The target was a DRBM domain-containing protein from Polyporales.

Target sequence: MAFPAAPPGTANSFFDRTGTHRFENPDHGGRKYLPQVNEWSVGTITWVCERSGGFDHLPQWDAYPVWRGEELKQFHASGQSKQRAKEDAAKKMATSGHC

Starting nanobody, numbered sequentially along the chain: QVQLVESGGGSVQAGGSLRLSCAASGNVRSIYLLGWFRQAPGKEREGVAALSKFLDRTYYADSVKGRFTVSLDNAKNTVYLQMNSLKPEDTALYYCAASTPREISNQLDEKDYNYWGQGTQVTVSA

The predicted pose of the binder on its target:
């Protein structure tokens, strides 16, 4: 049975990680962050996304990632569509230094 | 693995008030969205009010805006529905519901809720 990498710590938070993954930069011809973050996580992200306000023709959507059950509300983003809100939240996660 | 128990239903004359309670237990930290729904006889169940735990945002059906208020007591894991200026049209079986984190297009759509209470009857007489 393998010994854990760290003996009794308080939490295995996303923010306890030292990020090693390099993401492509969409601003320099790279892929969007959302698909890259999804790939990096190997299916362990659930995206929370809700329409939270605005008018029908000018809506407000909010999104944030839940990674391995941890709600990463610090990466919350808003946009006029679900996809825009998720992409901007993924950018915050991808550039956090913890992936 | 979340249990919801409603209470506070009863009979009241039009213009009166009632406060419904919904106590949540079990894996309550997994709850993202809490909602109140109602079903009058012969009608489909409809969303009444909802509270998102993200920034404590609230949502209301047009028919209850200004009269009903949803609130949350995190210490007691209990959501409330304060119903003021009640009308005979508010007569219904009222349900508490909860949802885990997910994509939500409409906080008053029952399809987005995966835990349900048993319901509590509210009767408003003319």
């Amino acid at each position: 049975m393998a010994f854990p990498a760290a003996p009794p710590g308080t939490a295995n938070s996303f923010f306890d990680r030292t990020g090693t993954h390099r993401f492509e930069n969409p601003d320099h011809g790279g892929r969007k962050y959302l698909p890259q973050v999804n790939e990096w996580s190997v299916g362990t992200i659930t995206w929370v996304c809700e329409r939270s306000g605005g008018f029908d023709h000018l809506p407000q959507w909010d999104a944030y990632p839940v990674w391995r059950g941890e709600e990463l509300k610090q990466f919350h983003a808003s946009g006029q569509s679900k996809q825009r809100a998720k992409e901007d939240a993924a950018k915050k996660m991808a550039t956090s230094g913890h992936c | 693995q979340v249990q919801l128990v409603e209470s506070g239903g009863g009979s009241v004359q039009a213009g009166g008030s009632l406060r419904l309670s919904c106590a949540a237990s079990g894996n309550v930290r997994s709850i993202y969205l809490l909602g109140w729904f109602r079903q009058a006889p012969g009608k489909e169940r409809e969303g009444v009010a909802a509270l998102s735990k993200f920034l404590d945002r609230t949502y209301y059906a047009d028919s209850v805006k200004g009269r009903f208020t949803v609130s949350l007591d995190n210490a007691k894991n209990t959501v409330y529905l304060q119903m003021n200026s009640l009308k005979p049209e508010d007569t219904a079986l009222y349900y508490c519901a909860a949802s885990t984190p997910r994509e939500i297009s409409n906080q008053l759509d029952e399809k987005d809720y995966n835990y349900w209470g048993q319901g509590t009857q509210v009767t408003v007489s003319a």

All structures and binding outcomes here were computed predictions, drawn from modelled interfaces rather than from measurements.

With K53L/R102Y in place, the target was predicted to be engaged better than by the starting design, and this became the baseline. Both original residues had only grazed the target. Leu53 in CDR2 now packed against the target's Ala2 and Phe3, while Tyr102 in CDR3 met Thr46 and hydrogen-bonded to Cys49, backbone to backbone. The pose shifted, bringing the binder's Val28 and Leu34 onto Phe3 but costing its Arg57 a salt bridge to Asp62. Added hydrophobic packing probably helped, though neither substitution could be credited alone.

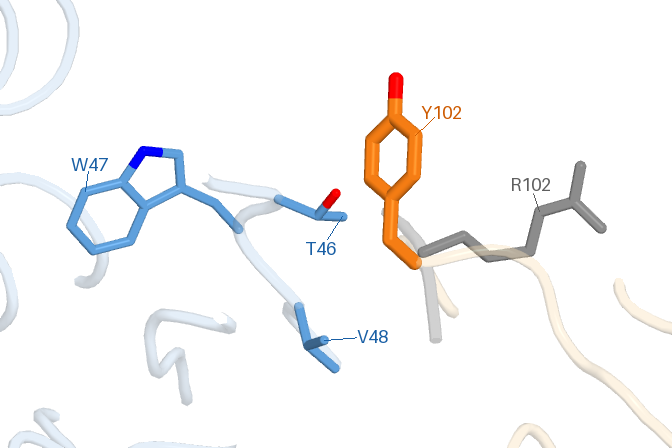
R102Y near the target's Thr46, Trp47 and Val48, with the old side chain gray, the new one orange and target residues blue. The close-ups each come from a single predicted structure, whose polar contacts are dashed; the text counts only contacts that most of the models share.

For R29K/F54Q, predicted binding was far lower, and no reliable pose emerged. Arg29 in CDR1 had rested on the target's Pro4, and Phe54 in CDR2 had covered a broad patch including Val48, Glu50, Tyr64 and His76. Replacing that ring with a polar amide seemed the likelier cause, since lysine at least preserved the charge at 29.

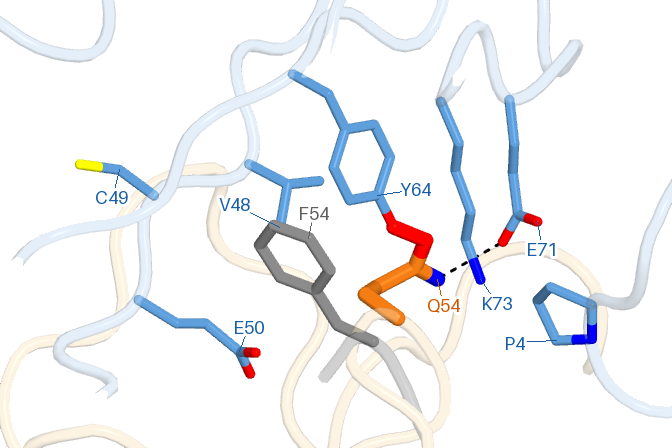
F54Q with the target's Val48, Glu50 and Tyr64.

As for Y32R/K111S, the binder ended up binding far better in the model and became the new baseline. Tyr32 in CDR1 had packed on the target's Val48. Arginine kept that contact and added a salt bridge to Glu71, as suits a long aliphatic stem with a charged tip. Position 111 in CDR3 had no persistent contact either way, which pointed to Arg32 without proving it.

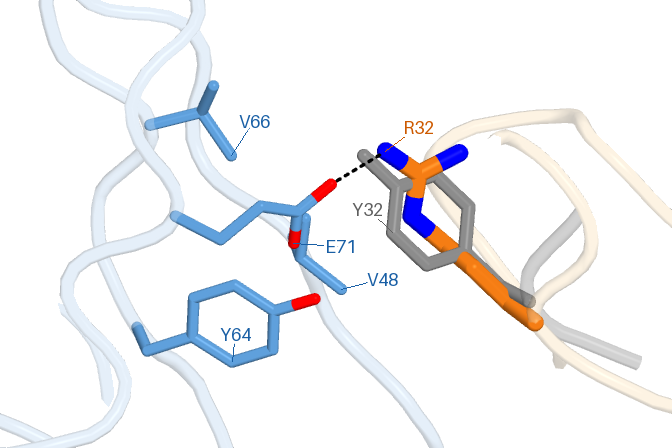
Y32R among the target's Val48, Tyr64, Val66 and Glu71.

The candidate carrying L34V/S105R roughly matched the baseline in predicted binding and was not kept. Valine at 34 in CDR1 still reached the target's Phe3, and arginine at 105 in CDR3 only brushed Arg51 and Trp61, as serine had. The binder's framework Asn74 lost its contacts with Ala2 and Phe3 at no evident cost.

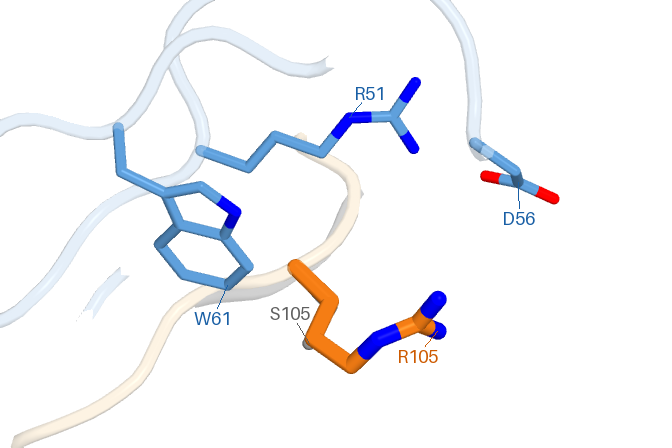
S105R beside the target's Arg51, Asp56 and Trp61.

R29A/L53V brought a predicted loss of affinity. Alanine gave up Arg29's light touch on the target's Pro4, Ala5 and Ala6, while Val53 still packed on Phe3 and also met Ala2. Shorter side chains may have fitted the target's N-terminal segment less snugly, but the contacts offered no clear explanation.

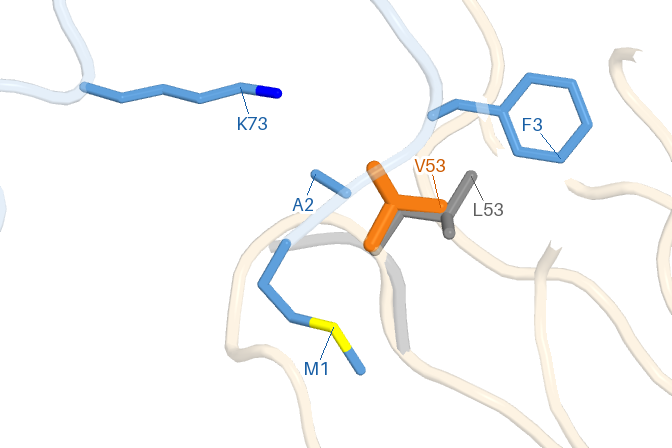
L53V with the target's Met1, Ala2, Phe3 and Lys73.

With L34Y/S52T in place, the modelled binder engaged the target worse than the baseline did. In CDR2, Thr52 preserved the serine's hydrogen bond to the target's Glu50 and added packing there. Tyr34, however, lost the leucine's contact with Phe3, and in the shifted pose the binder's Val28 and Leu53 left that ring too. New CDR2 contacts with Lys73 and His76 apparently did not compensate.

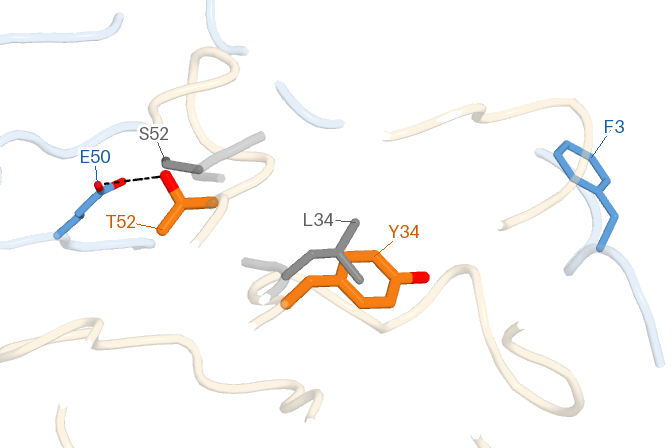
S52T and L34Y with the target's Phe3 and Glu50.

For I104R, computed binding was far lower. Ile104 in CDR3 had packed on the target's Glu50 and formed backbone hydrogen bonds with Cys49 and Arg51. Arginine retained all of this and added a salt bridge to Glu50, although the binder's Val28 and Asn74 lost their packing on Phe3 and Ala2. The contacts hardly explained so large a drop. Perhaps β-branched isoleucine better supported the extended backbone needed to pair with a strand.

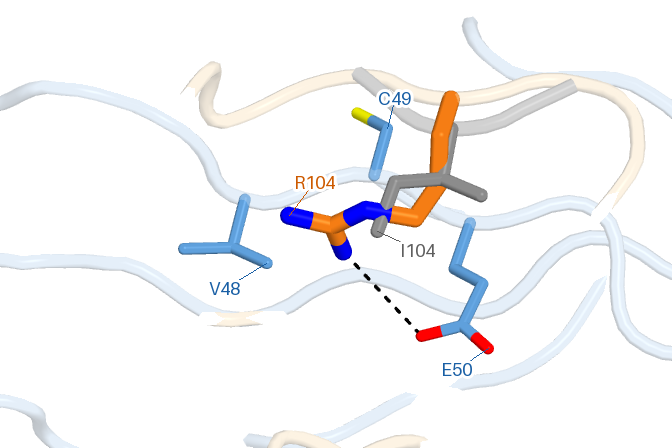
I104R against the target's Val48, Cys49 and Glu50.

As for L33M/S52F, the binder was predicted to bind far worse and could not be placed with confidence. Leu33 in CDR1 had only skimmed the target's Glu50, whereas the binder's Ser52 had hydrogen-bonded to it. Phenylalanine could not supply that bond and may have crowded the site, though a part for Met33 could not be excluded.

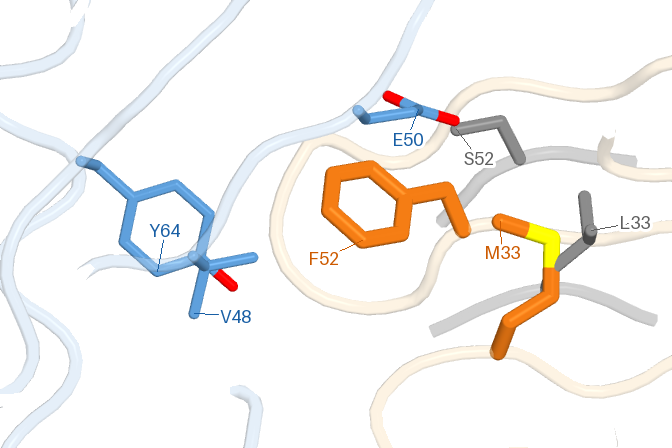
S52F and L33M near the target's Val48, Glu50 and Tyr64.

The L55K candidate fell far short of the baseline in predicted binding. Leu55 in CDR2 had lain across the target's Glu50, Ser52 and Asp62. Despite the two acids on offer, lysine formed no salt bridge and packed on His76 instead, while the neighboring Phe54 slipped off Glu50 and Ala63. This surface seemed to reward leucine's shape more than a complementary charge.

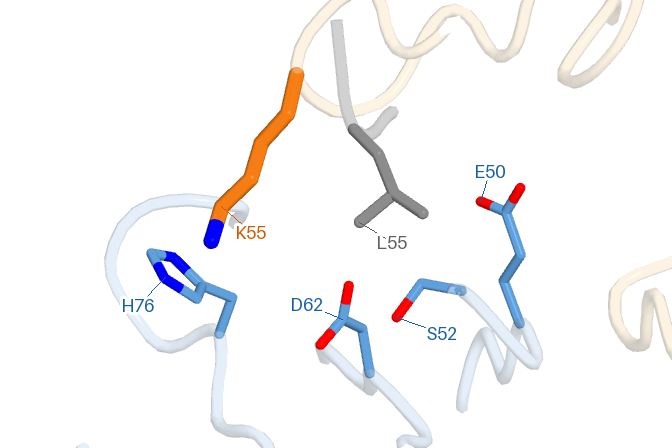
L55K with the target's Glu50, Ser52, Asp62 and His76.

R57S/I104P gave a large predicted loss of affinity, with no dependable pose. Arg57 in CDR2 had hydrogen-bonded to the backbone of the target's Ser52, probably beyond a serine's reach. Proline has no amide hydrogen and restricts the backbone, so at 104 it likely disrupted the pairing with Cys49 and Arg51.

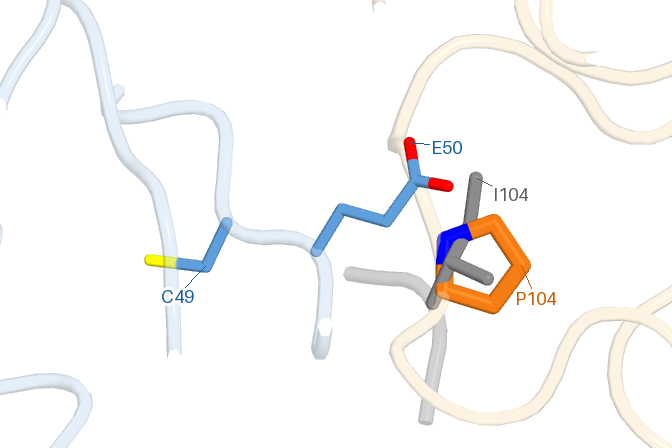
I104P laid onto the earlier design's pose, beside the target's Cys49 and Glu50.

With L55F/I104L in place, predicted engagement of the target was far worse. Leu104 kept the isoleucine's contacts. Phe55 left the target's Ser52 and spread onto Ala63, Tyr64 and His76, ground already occupied by the binder's Phe54, which lost Glu50 and Asp62. Arg32 also came off the target's Val48. Even with new polar contacts elsewhere, competition between the two rings, or the loss of β-branching at 104, may have spoiled the fit.

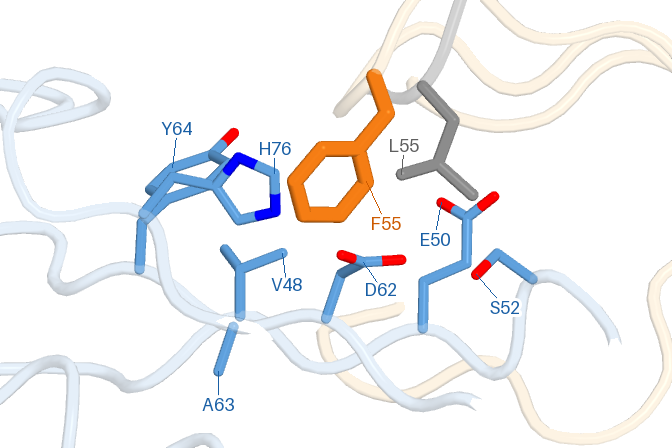
L55F over the target's Glu50, Asp62, Ala63, Tyr64 and His76.

For L51M/F54K, binding was again computed to be far lower, and the model settled on no convincing pose. Leu51 in CDR2 had touched only the target's Met1, whereas Phe54 had spanned Glu50, Asp62, Ala63, Tyr64 and His76. As with glutamine earlier, a flexible polar side chain probably could not replace the ring, although neither replacement was tested alone.

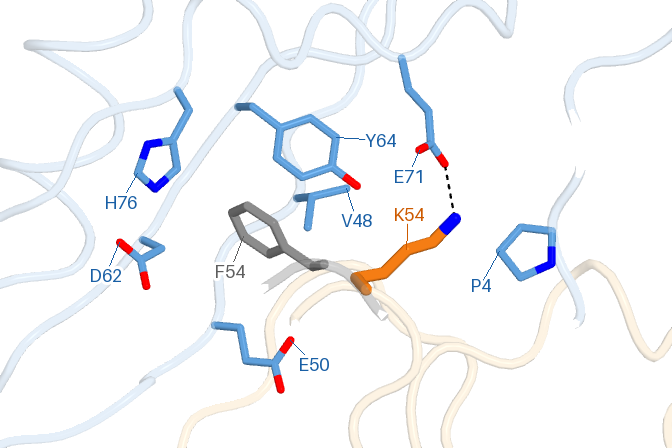
F54K among the target's Val48, Glu50, Asp62, Tyr64 and His76.

As for I31V, the binder was expected to bind about as well as before, and the baseline stood. Neither side chain at this CDR1 position made lasting contact with the target, so removing a methyl group changed little. The binder's Asn74 lost its hydrogen bond to the Phe3 backbone, again without apparent penalty.

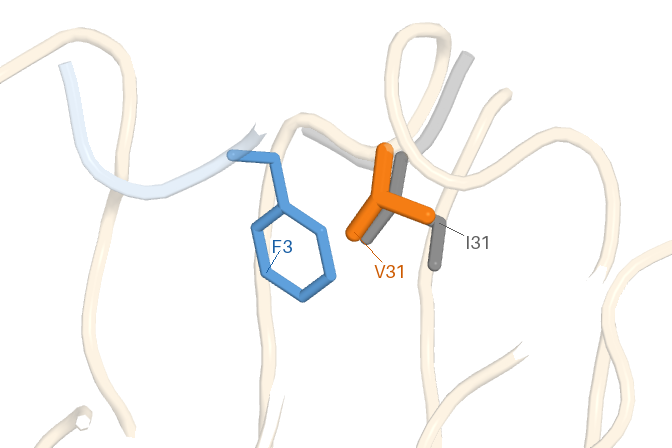
I31V near the target's Phe3.

The candidate carrying L53V/D56Y substantially underperformed the baseline in modelled binding. This time Val53 lost the target's Phe3, and tyrosine at 56 in CDR2 made no stable contact where aspartate had brushed Met1. The binder's Phe54 also lost Glu50 and Ala63, and its framework Leu72 left Ala2. Since valine had held Phe3 before, Tyr56 may have contributed by disturbing the loop.

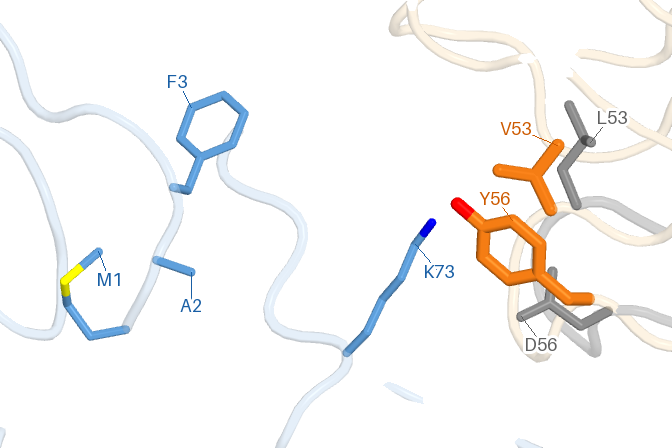
L53V and D56Y with the target's Met1, Ala2, Phe3 and Lys73.

L53K/D56G produced a predicted loss of affinity. Restoring the original lysine removed the packing of position 53 on the target's Phe3, and Gly56 made no consistent contact. The binder's Val28 and Leu34 let go of Phe3 as well. This suggested that Leu53 helped organize a hydrophobic cluster around that ring, though glycine might also have loosened CDR2.

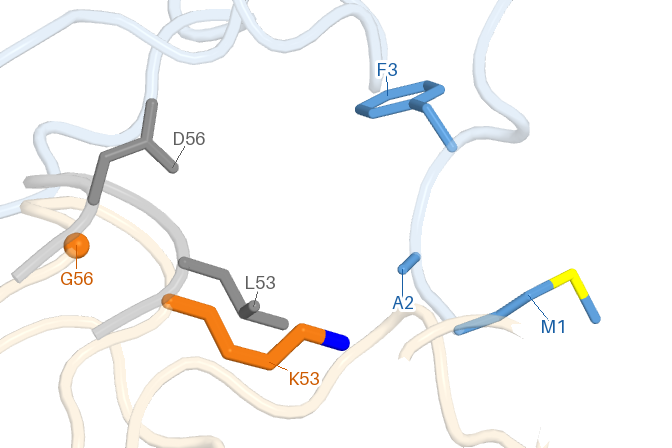
L53K and D56G with the target's Met1, Ala2 and Phe3.

With P101G in place, the target was predicted to be engaged better, and the substitution was carried into the baseline. Neither proline nor glycine at this CDR3 position held a steady contact, so the contacts did not account for the gain. Glycine's backbone freedom may have let the adjoining residues 102 to 104 settle more comfortably along the target's strand.

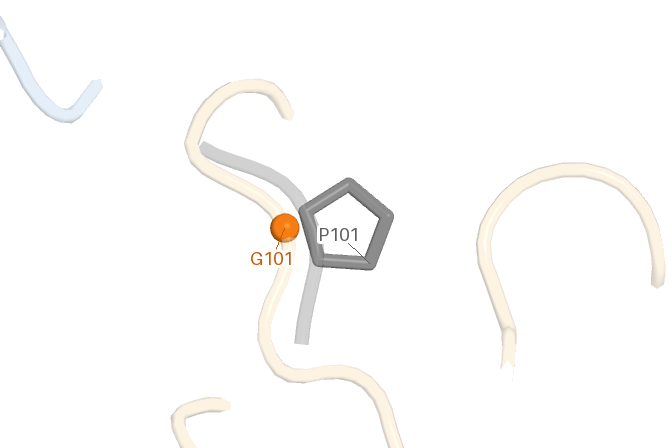
P101G, with no target residue close enough to be drawn.

For R32Y/Y102R, which restored two starting residues, predicted binding was far lower. Tyr32 still packed on the target's Val48 but lacked the arginine's salt bridge to Glu71 and its hydrogen bond to Tyr64. Arg102 kept Thr46 and the backbone bond to Cys49, yet lost the tyrosine's packing on Val48. The result supported the value of Arg32 and Tyr102 together without dividing the credit.

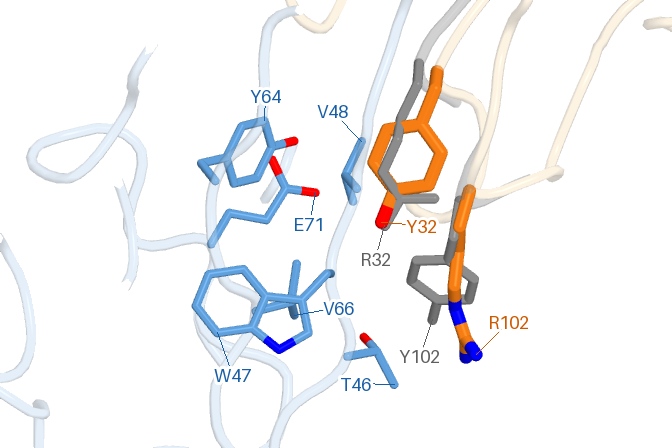
Y102R and R32Y with the target's Thr46, Val48, Tyr64 and Glu71.

As for R29Q/L33H, the binder ended up binding worse in the model and was set aside. Gln29 lost the arginine's packing on the target's Pro7. His33 packed on Glu50 and hydrogen-bonded to it, where leucine had made only glancing contact, but the binder's Phe54 left Ala63 and Leu55 left the target's Ser52. Once more, an extra polar bond to Glu50 seemed not to repay packing lost elsewhere.

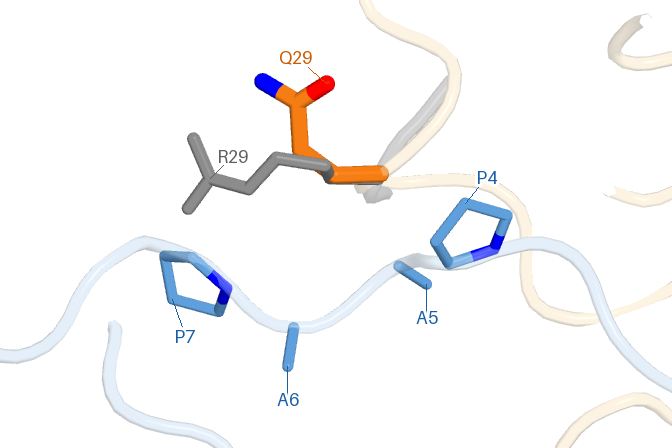
R29Q along the target's Pro4, Ala5, Ala6 and Pro7.

The best design overall carried Y32R/K53L/P101G/R102Y/K111S. It was predicted to bind far better than the starting nanobody, through a confidently modelled interface.

Final sequence: QVQLVESGGGSVQAGGSLRLSCAASGNVRSIRLLGWFRQAPGKEREGVAALSLFLDRTYYADSVKGRFTVSLDNAKNTVYLQMNSLKPEDTALYYCAASTGYEISNQLDESDYNYWGQGTQVTVSA

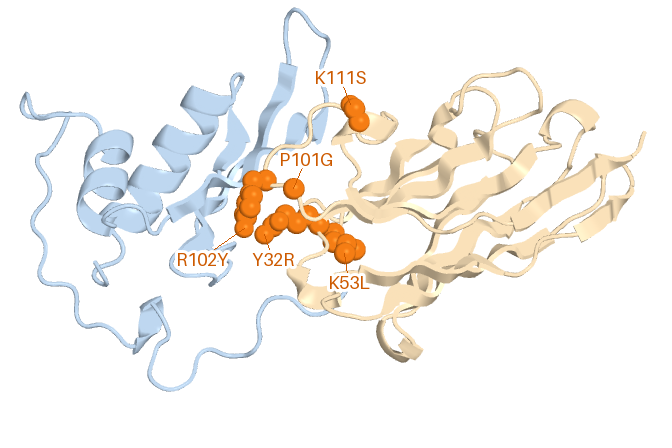
The whole final complex, with the target pale blue, the binder pale orange and side chains that differ from the start as orange spheres.

The predictions favored a binder that paired its CDR3 backbone with the target's strand at Cys49 and Arg51. That segment did best with glycine at 101, tyrosine at 102 over Thr46 and Val48, and isoleucine at 104, while the binder's Glu103 formed a salt bridge to Lys82. In CDR2 they favored an aromatic Phe54 on the patch around the target's Tyr64 and His76, a compact hydrophobic Leu55 beside it, and a small hydroxyl at 52 for Glu50. Arginine at 32 suited the target's Val48, Tyr64 and Glu71, and aliphatic side chains at 34 and 53 suited its Phe3, with Arg29 lying along the nearby prolines.

The models disfavored candidates with polar residues at 54, rings at 34, 52 or 55, proline at 104, or a shortened side chain at 29, although these all came paired with other substitutions. The cleanest warnings were L55K and I104R: placing a positive charge beside the target's Glu50 in exchange for a well-fitted hydrophobic residue was predicted to cost a great deal, even when a salt bridge formed.